The target was a bacterial N-acetyltransferase.

Target sequence: MFTYDLGEGAALQILELHQASALLEFVKENREYLGKWMGWAKDMQTREDAEGFIKRGLTRFNENGLPWVGIWLEGRMAGGILFFPVDEAINSTEIGYWLGQQVAGRGLMTRALRSMLRYPFEFLKLNRVGLQADVRNIRSRAVAERLGFTFEGIRRQSWMHDGQLIDLATYSLLAHEWRELQQH

Starting minibinder sequence: SKRNENGEPLWLIRFEFTKDGEPRVKEFRVFAPDLAYAKLLAAQVRFLQLLKEGEDGTIENHSVRLEQL

Here is the predicted structure of the unmutated complex.
């Protein structure tokens, strides 16, 4: 009822408050790796910080119907996927995703996102899912490209991370493109 | 009203949807301490069941209702 099986020992589970210690431990184990790209990984120091992160996701889930989920591999937290608030004027959301260092590079995120993307497109009937990644984040960009996202361009010096202005590679996937990809 | 060992009331989550043109209903019984948490559980059921049921069919007109038993 509360997990979605991805096969091969992997599962999706909505982030819930009882998982706060597991989330904090996952972040502690991967802080340097995740912190290269994600400020929240550097900021999450205490259980209360992890609870705050989860509460933000639950609040957005209640408001928009789009959850923040953990990716679990063999009973351990391995990563996650989150959605940003829906822009109702254009029926669009943004997506973020991460994996722990020990599980990266094995296709797990691509499998997880193939399942997760059905929700905004097929069940909420959104028109667009966007994503942005540091141009240097080759792994994250490769995931977007394998999933059929269209590269829209580079937003120069459009984000502050770790005291530095960075360039963001911008991607999108449209509902009709998603439908075409499912018909192979 | 029914309660578990922690004193939490029982809730009925009623998930309604159409699959390949056929109306379907699934019911789930969960314990939750209050309405806010019960609503969270109902939203989780909707999300996960949509992913599961959508694996082999077209899902439309989905909704969830919640009732304390």
């Amino acid at each position: 009822m509360f997990t979605y099986d991805l096969g091969e020992g992997a599962a999706l589970q909505i982030l819930e408050l009882h998982q706060a210690s597991a989330l904090l431990e996952f972040v502690k184990e991967n802080r340097e790796y995740l912190g290269k790209w994600m400020g929240w990984a550097k900021d999450m120091q205490t259980r209360e910080d992890a609870e705050g992160f989860i509460k933000r996701g639950l609040t957005r889930f209640n408001e928009n119907g789009l959850p923040w989920v953990g990716i679990w591999l063999e009973g351990r937290m391995a990563g996650g996927i989150l959605f940003f608030p829906v822009d109702e004027a254009i029926n669009s959301t943004e997506i973020g995703y991460w994996l722990g260092q020990q599980v990266a590079g094995r296709g797990l995120m691509t499998r997880a996102l193939r399942s997760m993307l059905r929700y905004p497109f097929e069940f909420l009937k959104l028109n667009r899912v966007g994503l942005q990644a540091d141009v240097r984040n080759i792994r994250s960009r490769a995931v977007a490209e394998r999933l059929g996202f269209t590269f829209e361009g580079i937003r120069r010096q459009s984000w502050m991370h770790d005291g530095q202005l960075i360039d963001l590679a911008t991607y999108s996937l449209l509902a009709h493109e998603w439908r075409e990809l499912q018909q192979h | 009203s029914k309660r578990n060992e922690n004193g939490e009331p029982l809730w009925l989550i009623r998930f309604e949807f159409t699959k390949d043109g056929e109306p379907r209903v699934k019911e789930f019984r969960v314990f939750a301490p209050d309405l806010a948490y019960a609503k969270l559980l109902a939203a989780q059921v909707r999300f996960l069941q949509l992913l599961k049921e959508g694996e082999d069919g077209t899902i439309e007109n989905h909704s969830v209702r919640l009732e304390q038993l």

Every verdict on binding, like every structure, came from computation rather than measurement.

The first step was L51→F, in the binder's helix, and predicted binding moved downward. Leucine had rested against target Y4 and made a backbone hydrogen bond with target R118. Phenylalanine kept Y4 and also reached the target's S115, M116, Y119 and F123, but the hydrogen bond disappeared, as did some packing by binder L41, Q44 and F47. The ring may have gained its contacts by unsettling the rest of the helix. Leucine was retained.

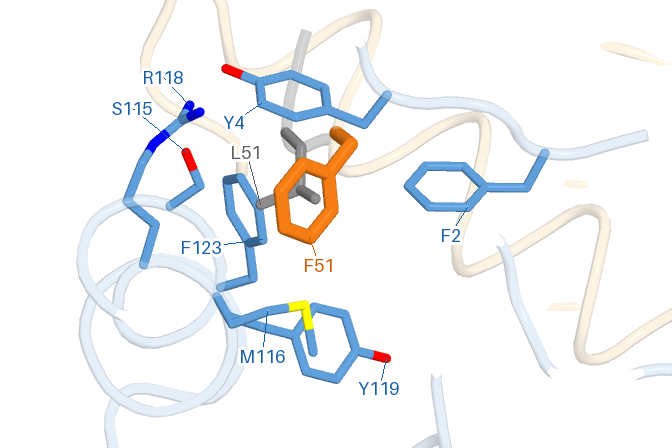
L51→F, with the old side chain gray, the new one orange, and target residues including Y4, R118, Y119 and F123 blue. These views use one predicted model apiece and draw its polar contacts as dashes; the text goes by what most predictions agree on, which may be fewer bonds.

With L51→V, predicted binding weakened sharply. The variant could not be placed reliably on the target, so there were no new contacts to compare. Valine is shorter than leucine and less favorable in a helix, and either property might have compromised the fit beside target Y4. The starting design stood.

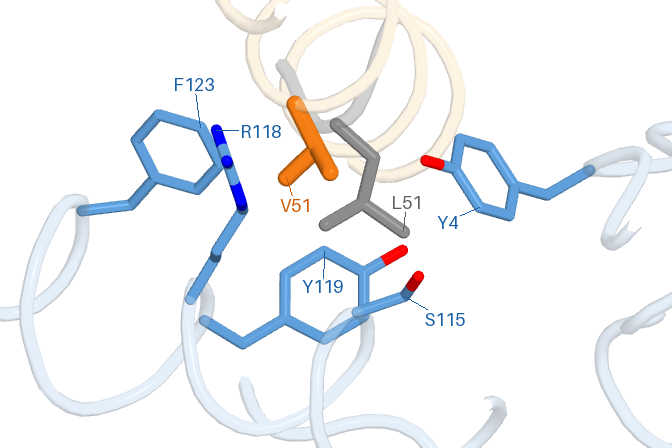
L51→V near target Y4, S115, R118, Y119 and F123.

The substitution Q44→Y, in the middle of the helix, made the design bind worse in the prediction. Glutamine had lain against target F2, I14 and E16 and hydrogen-bonded to E16. Tyrosine kept F2 and I14 but exchanged E16 for target L58 and F61. The added hydrophobic contact apparently did not repay what was lost, and the substitution was dropped.

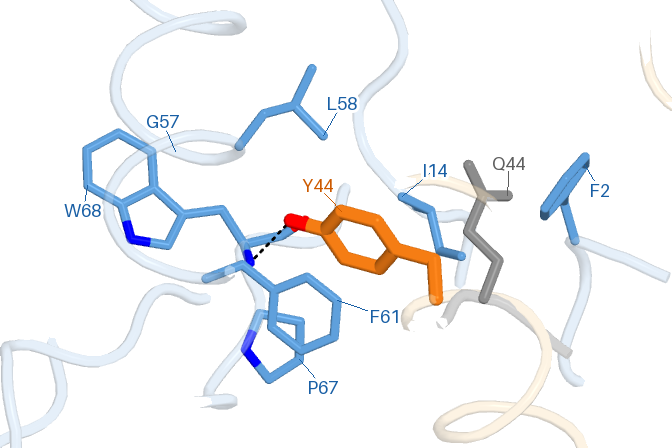
Q44→Y among target F2, I14, L58 and F61.

What Q44→E and L48→M produced together was tighter predicted binding. Methionine preserved leucine's contacts with target F2, T3 and Y4 and extended to Q13, as a long, flexible side chain can. Glutamate kept glutamine's packing but lost the hydrogen bond to target E16, putting like charges close together. The methionine looked the more favorable change, although the step did not separate them. Both entered the best design so far.

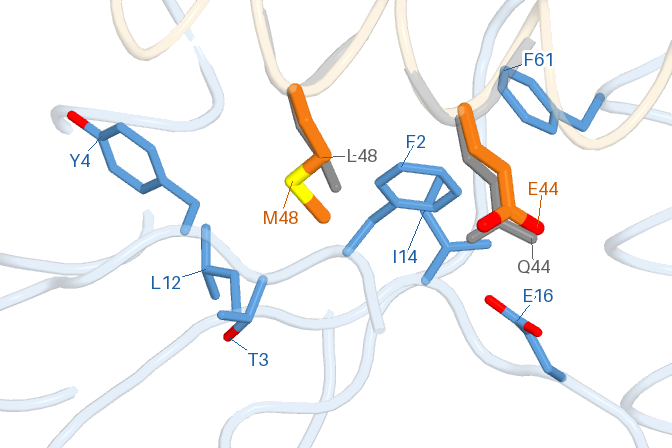
Q44→E and L48→M with target F2, T3, Y4, I14 and E16.

Against the target, the variant carrying L40→N and F47→Y was predicted to perform far worse than the best design so far. No dependable bound arrangement emerged. Binder L40 had covered target L58 and F61, while F47 had sat among target I14, P67, V69, M116 and Y119. Both helix substitutions brought polar groups to largely nonpolar surfaces, a plausible cost that could not be assigned to either alone. Neither was kept.

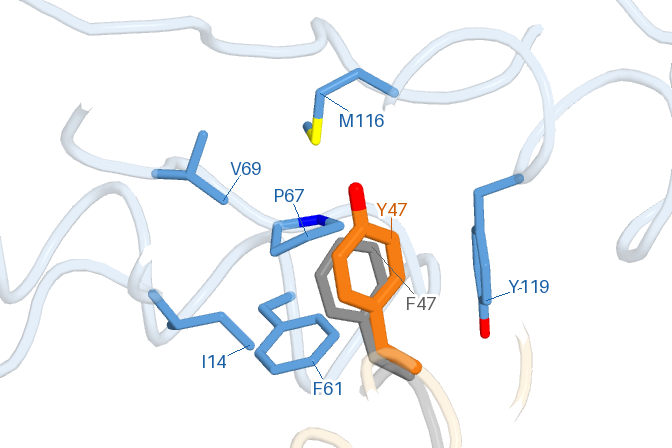
F47→Y beside target I14, P67, V69, M116 and Y119.

Swapping in Y37→R and S63→K left a stronger predicted binder. Tyrosine, on the helix, had only grazed target E16, whereas arginine formed a salt bridge with it. Binder E44 also gained contact with target F61, and M48 with target I14. Position 63, on the third strand, had no lasting contact before or after. The salt bridge was therefore the likelier explanation, though it was not tested alone. Both substitutions were carried forward.

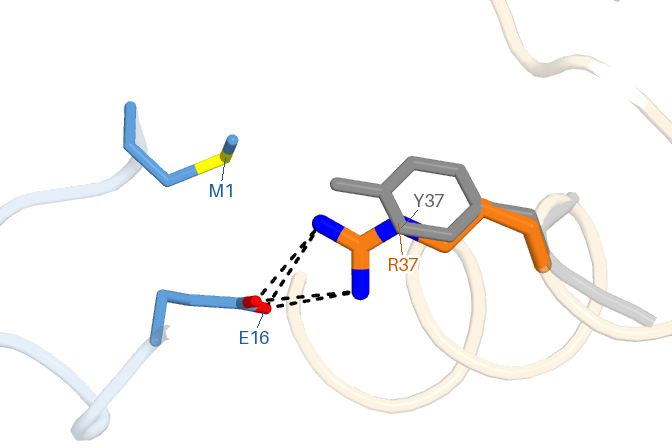
Y37→R with target M1 and E16.

For L40→Y, the direction of predicted binding was downward. Tyrosine retained leucine's contacts with target L58 and F61 and added packing and a hydrogen bond to target E16. However, the contacts that binder E44 and M48 had just gained were lost. The larger side chain may have disturbed the seating of the helix, and L40 stayed.

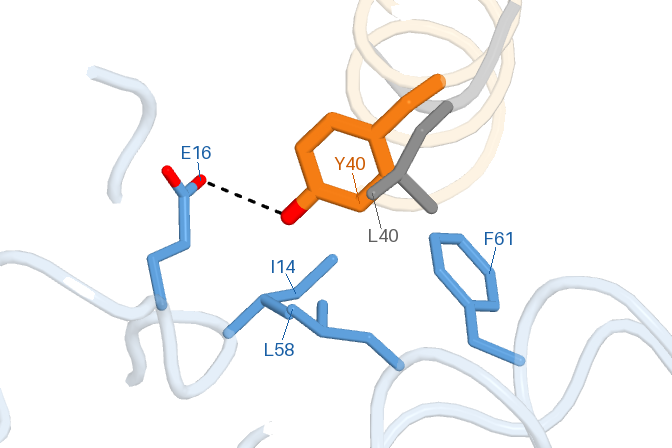
L40→Y near target I14, E16, L58 and F61.

With L40→F and L51→K, modelled binding weakened greatly, and the binder found no convincing position on the target. One substitution enlarged the side chain facing target L58 and F61. The other put a positive charge where leucine had touched target Y4 and the positively charged R118. Crowding, repulsion or both might have been responsible. Both leucines remained.

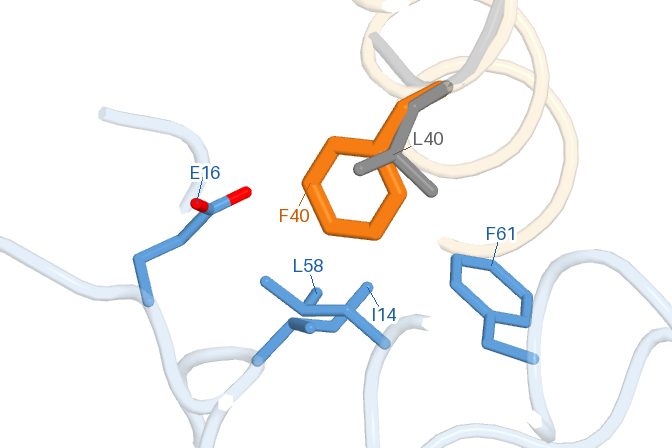
L40→F, overlaid on the earlier design's pose, with target I14, E16, L58 and F61.

The helix substitution A43→K made the design bind better in the prediction. Alanine had simply touched target F61. Lysine kept that contact and hydrogen-bonded to both the side chain and the backbone of target N62. Its hydrocarbon stem and amino tip seemed well matched to an aromatic residue with a polar neighbor. Elsewhere, binder F28 gained contact with target M1, and binder V30 and L41 with target F2. This became the best design so far.

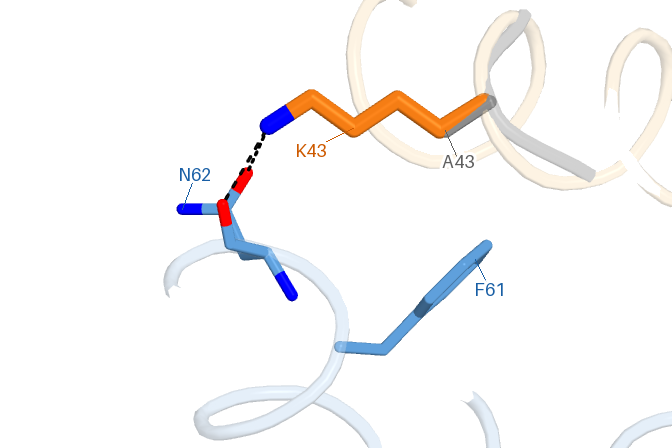
A43→K beside target F61 and N62.

What E55→R produced was essentially unaltered predicted binding. At this position late in the helix, glutamate and arginine each lay against target Y4 and hydrogen-bonded to it. A tyrosine hydroxyl can donate or accept a hydrogen bond, which may explain why reversing the charge mattered so little. E55 was retained.

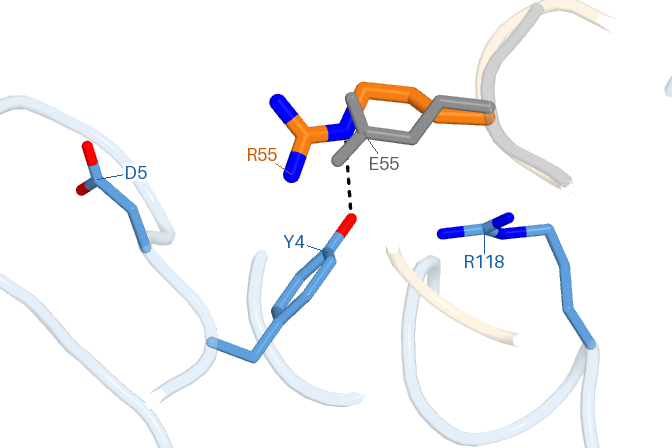
E55→R with target Y4, D5 and R118.

The variant with E44→V and L51→I was computed to perform worse against the target than the best design so far. Valine kept target F2 and I14 but no longer reached E16 or F61. Isoleucine kept target Y4 but lost the backbone hydrogen bond with R118, and binder M48 lost target M1 and T3. Both new side chains branch close to the backbone, which may have suited this helix face poorly. The pair was discarded.

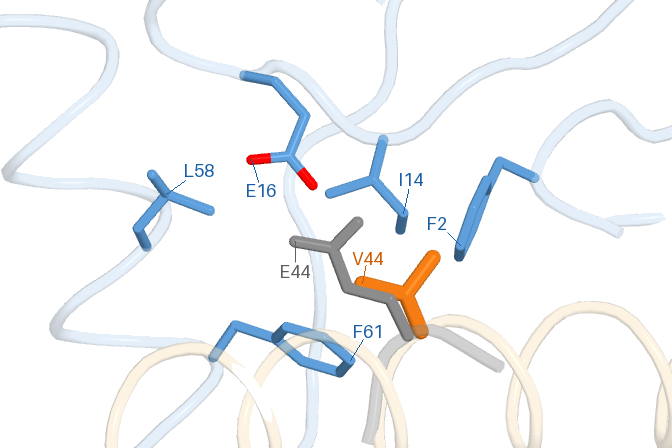
E44→V near target F2, I14, E16 and F61.

Swapping in L40→H and E44→Q left a weaker predicted binder. Both new residues hydrogen-bonded to target E16, and the like-charge pairing vanished. Yet position 40 lost target L58, position 44 lost its packing against E16 and F61, and binder F28, V45 and M48 lost target M1. The hydrogen bonds apparently did not make up for the packing, and neither substitution was adopted.

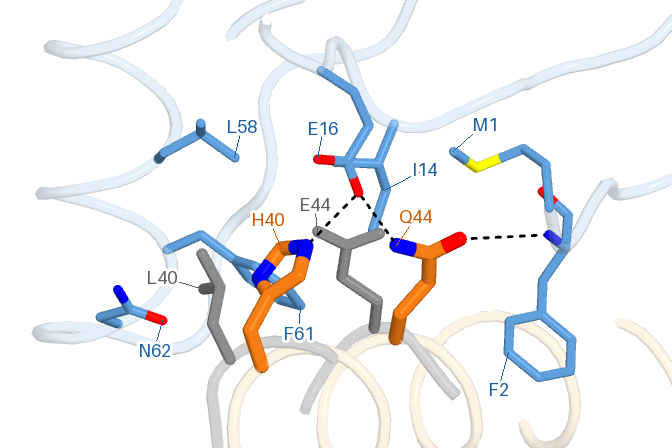
L40→H and E44→Q among target M1, F2, I14, E16, L58 and F61.

The next step, K43→Y, sent predicted binding downward. Tyrosine lay against target F61 and N62 but made none of lysine's hydrogen bonds to N62. Binder H62 gained a hydrogen bond to the backbone of target F123, while binder V30 lost target F2 and E44 lost target F61. Taken with the earlier alanine, this suggested that bonding to N62 mattered more than bulk. K43 stayed.

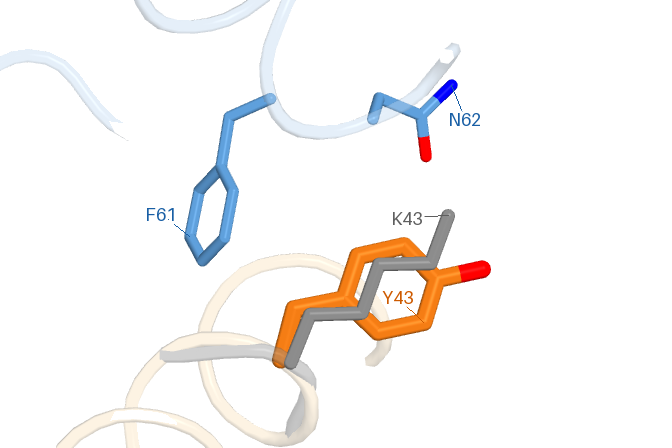
K43→Y beside target F61 and N62.

With E44→D, computed binding weakened. Aspartate, shorter by a methylene group, still touched target F2 and I14 and still held a negative charge near E16, but no longer packed against E16 or F61. Binder F28 and V45 also lost target M1, and L41 lost target F2. Since the charge was unchanged, glutamate's reach was its probable advantage, and it was kept.

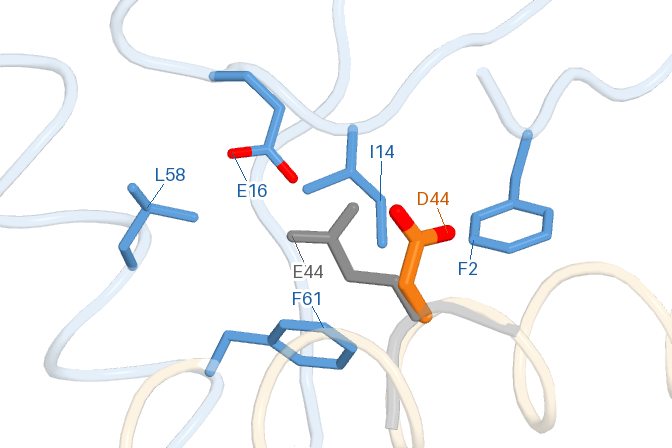
E44→D with target F2, I14, E16 and F61.

Together, F28→D and K43→A made the design bind far worse in the prediction. On the second strand, aspartate gave up phenylalanine's contact with target M1 and found no stable replacement. Alanine kept target F61 but could not supply lysine's hydrogen bonds to N62. Binder V45 and M48 lost M1 as well. Undoing the earlier gain at position 43 probably contributed, but the share due to position 28 was unknown. Neither change was retained.

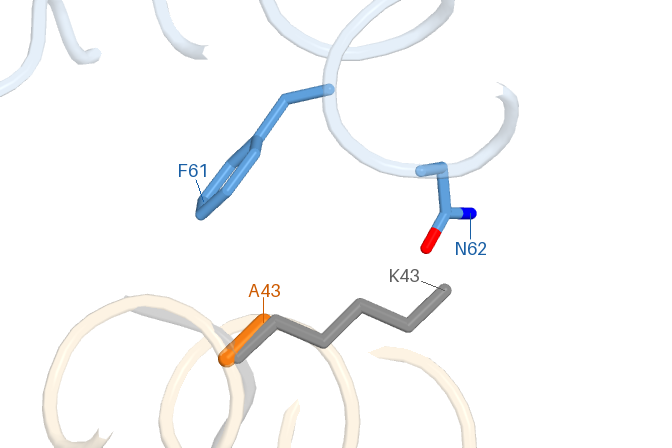
K43→A near target F61 and N62.

What E44→W and F47→E produced was much weaker predicted binding. The binder shifted on the target, and tryptophan spread onto target P67, V69, M116 and Y119, which F47 had covered. The new glutamate at 47 lay against target Y119 and F123, hydrogen-bonding to Y119. A charged residue was probably ill suited to the hydrophobic patch, and filling that patch from another position did not rescue the design. The pair was set aside.

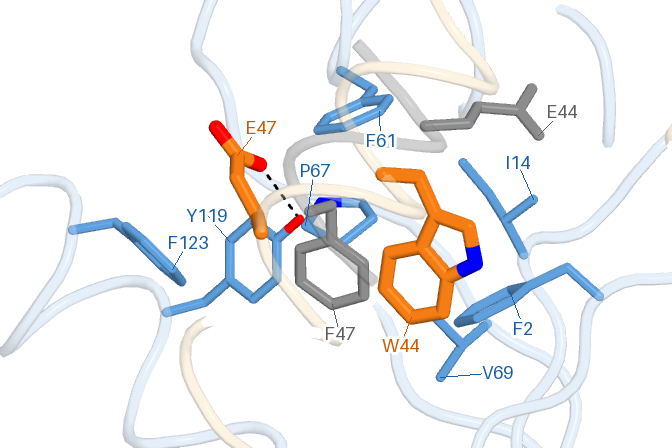
E44→W and F47→E among target F2, I14, F61, P67, V69, Y119 and F123.

Against the target, the variant with E44→Q and G54→A was expected to perform far worse than the best design so far. Glutamine hydrogen-bonded to target E16, but its packing shrank to I14. Alanine, late in the helix, kept glycine's backbone hydrogen bond with target R118 and added contact with F123. Binder F28 and V45 lost target M1, and L41 lost target F2. These changes did not clearly explain so large a drop or show which substitution caused it. Neither was kept.

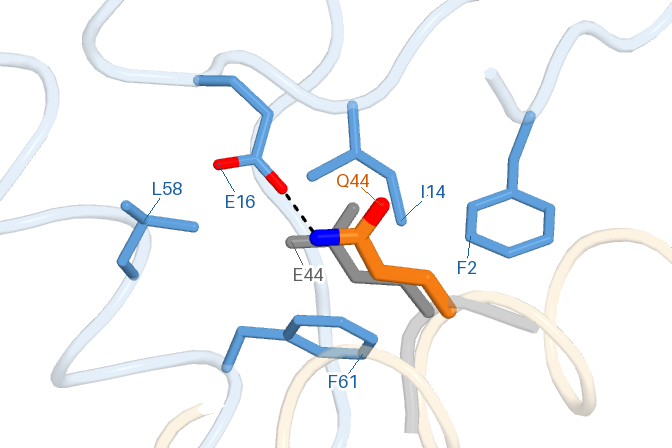
E44→Q with target F2, I14, E16 and F61.

Swapping in K52→G and H62→M left a far weaker predicted binder, with no trustworthy placement on the target. Lysine had hydrogen-bonded to the backbone of target T3 and rested against Y4, whereas the loop histidine had only brushed target F123. Glycine removes the side chain and tends to destabilize helices, making it the likelier cause, though an unproven one. Both substitutions were rejected.

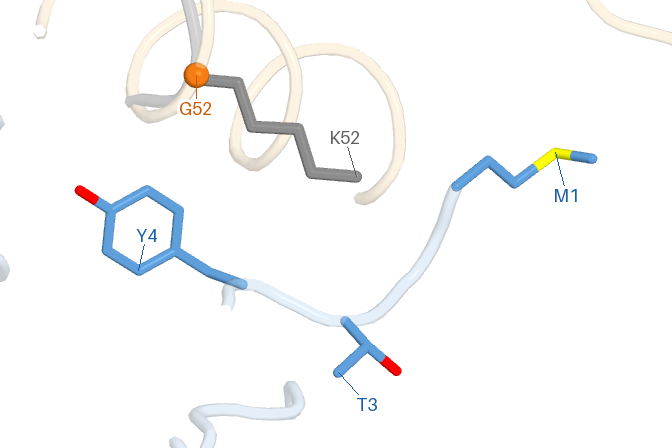
K52→G, overlaid on the earlier design's pose, with target M1, T3 and Y4.

The best design overall carried Y37→R, A43→K, Q44→E, L48→M and S63→K. Its predicted binding was far better than that of the starting design, and its interface was modelled with confidence.

Final sequence: SKRNENGEPLWLIRFEFTKDGEPRVKEFRVFAPDLARAKLLAKEVRFMQLLKEGEDGTIENHKVRLEQL

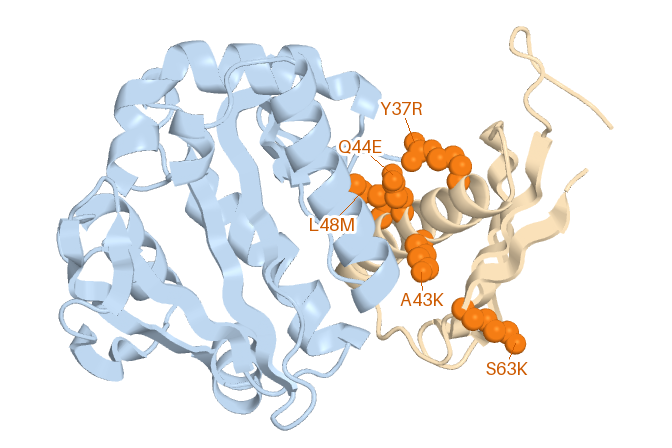
The whole final complex, with the target pale blue, the binder pale orange, and side chains that differ from the start as orange spheres.

The predictions favored a helix with a closely fitted hydrophobic face. Binder F47 occupied the patch formed by target I14, P67, V69, M116 and Y119, flanked by leucine at 40 against target L58 and F61 and leucine at 51 against target Y4. A flexible methionine at 48, together with binder F28, V30, L41 and V45, covered the target's first few residues. Around this face, the favored side chains were long and polar: lysine at 43 to hydrogen-bond with target N62, arginine at 37 to pair with target E16, and glutamate at 44 to span target F2, I14 and F61 despite the nearby like charge. R37, E44 and M48 each arrived with another substitution, so their separate contributions to the gains remained uncertain. Binder K52 and G54 supplied hydrogen bonds to target T3 and R118 respectively, and position 55 accepted either glutamate or arginine.

The predictions disfavored the aromatic replacements tried at binder positions 40, 43, 44 and 51, and shorter side chains at 44 and 51. They also went strongly against pairs that made position 47 more polar, put a charge at 28 or 51, or replaced K52 or G54. A new hydrogen bond or a wider local contact was generally not favored when it came at the expense of packing elsewhere along the helix.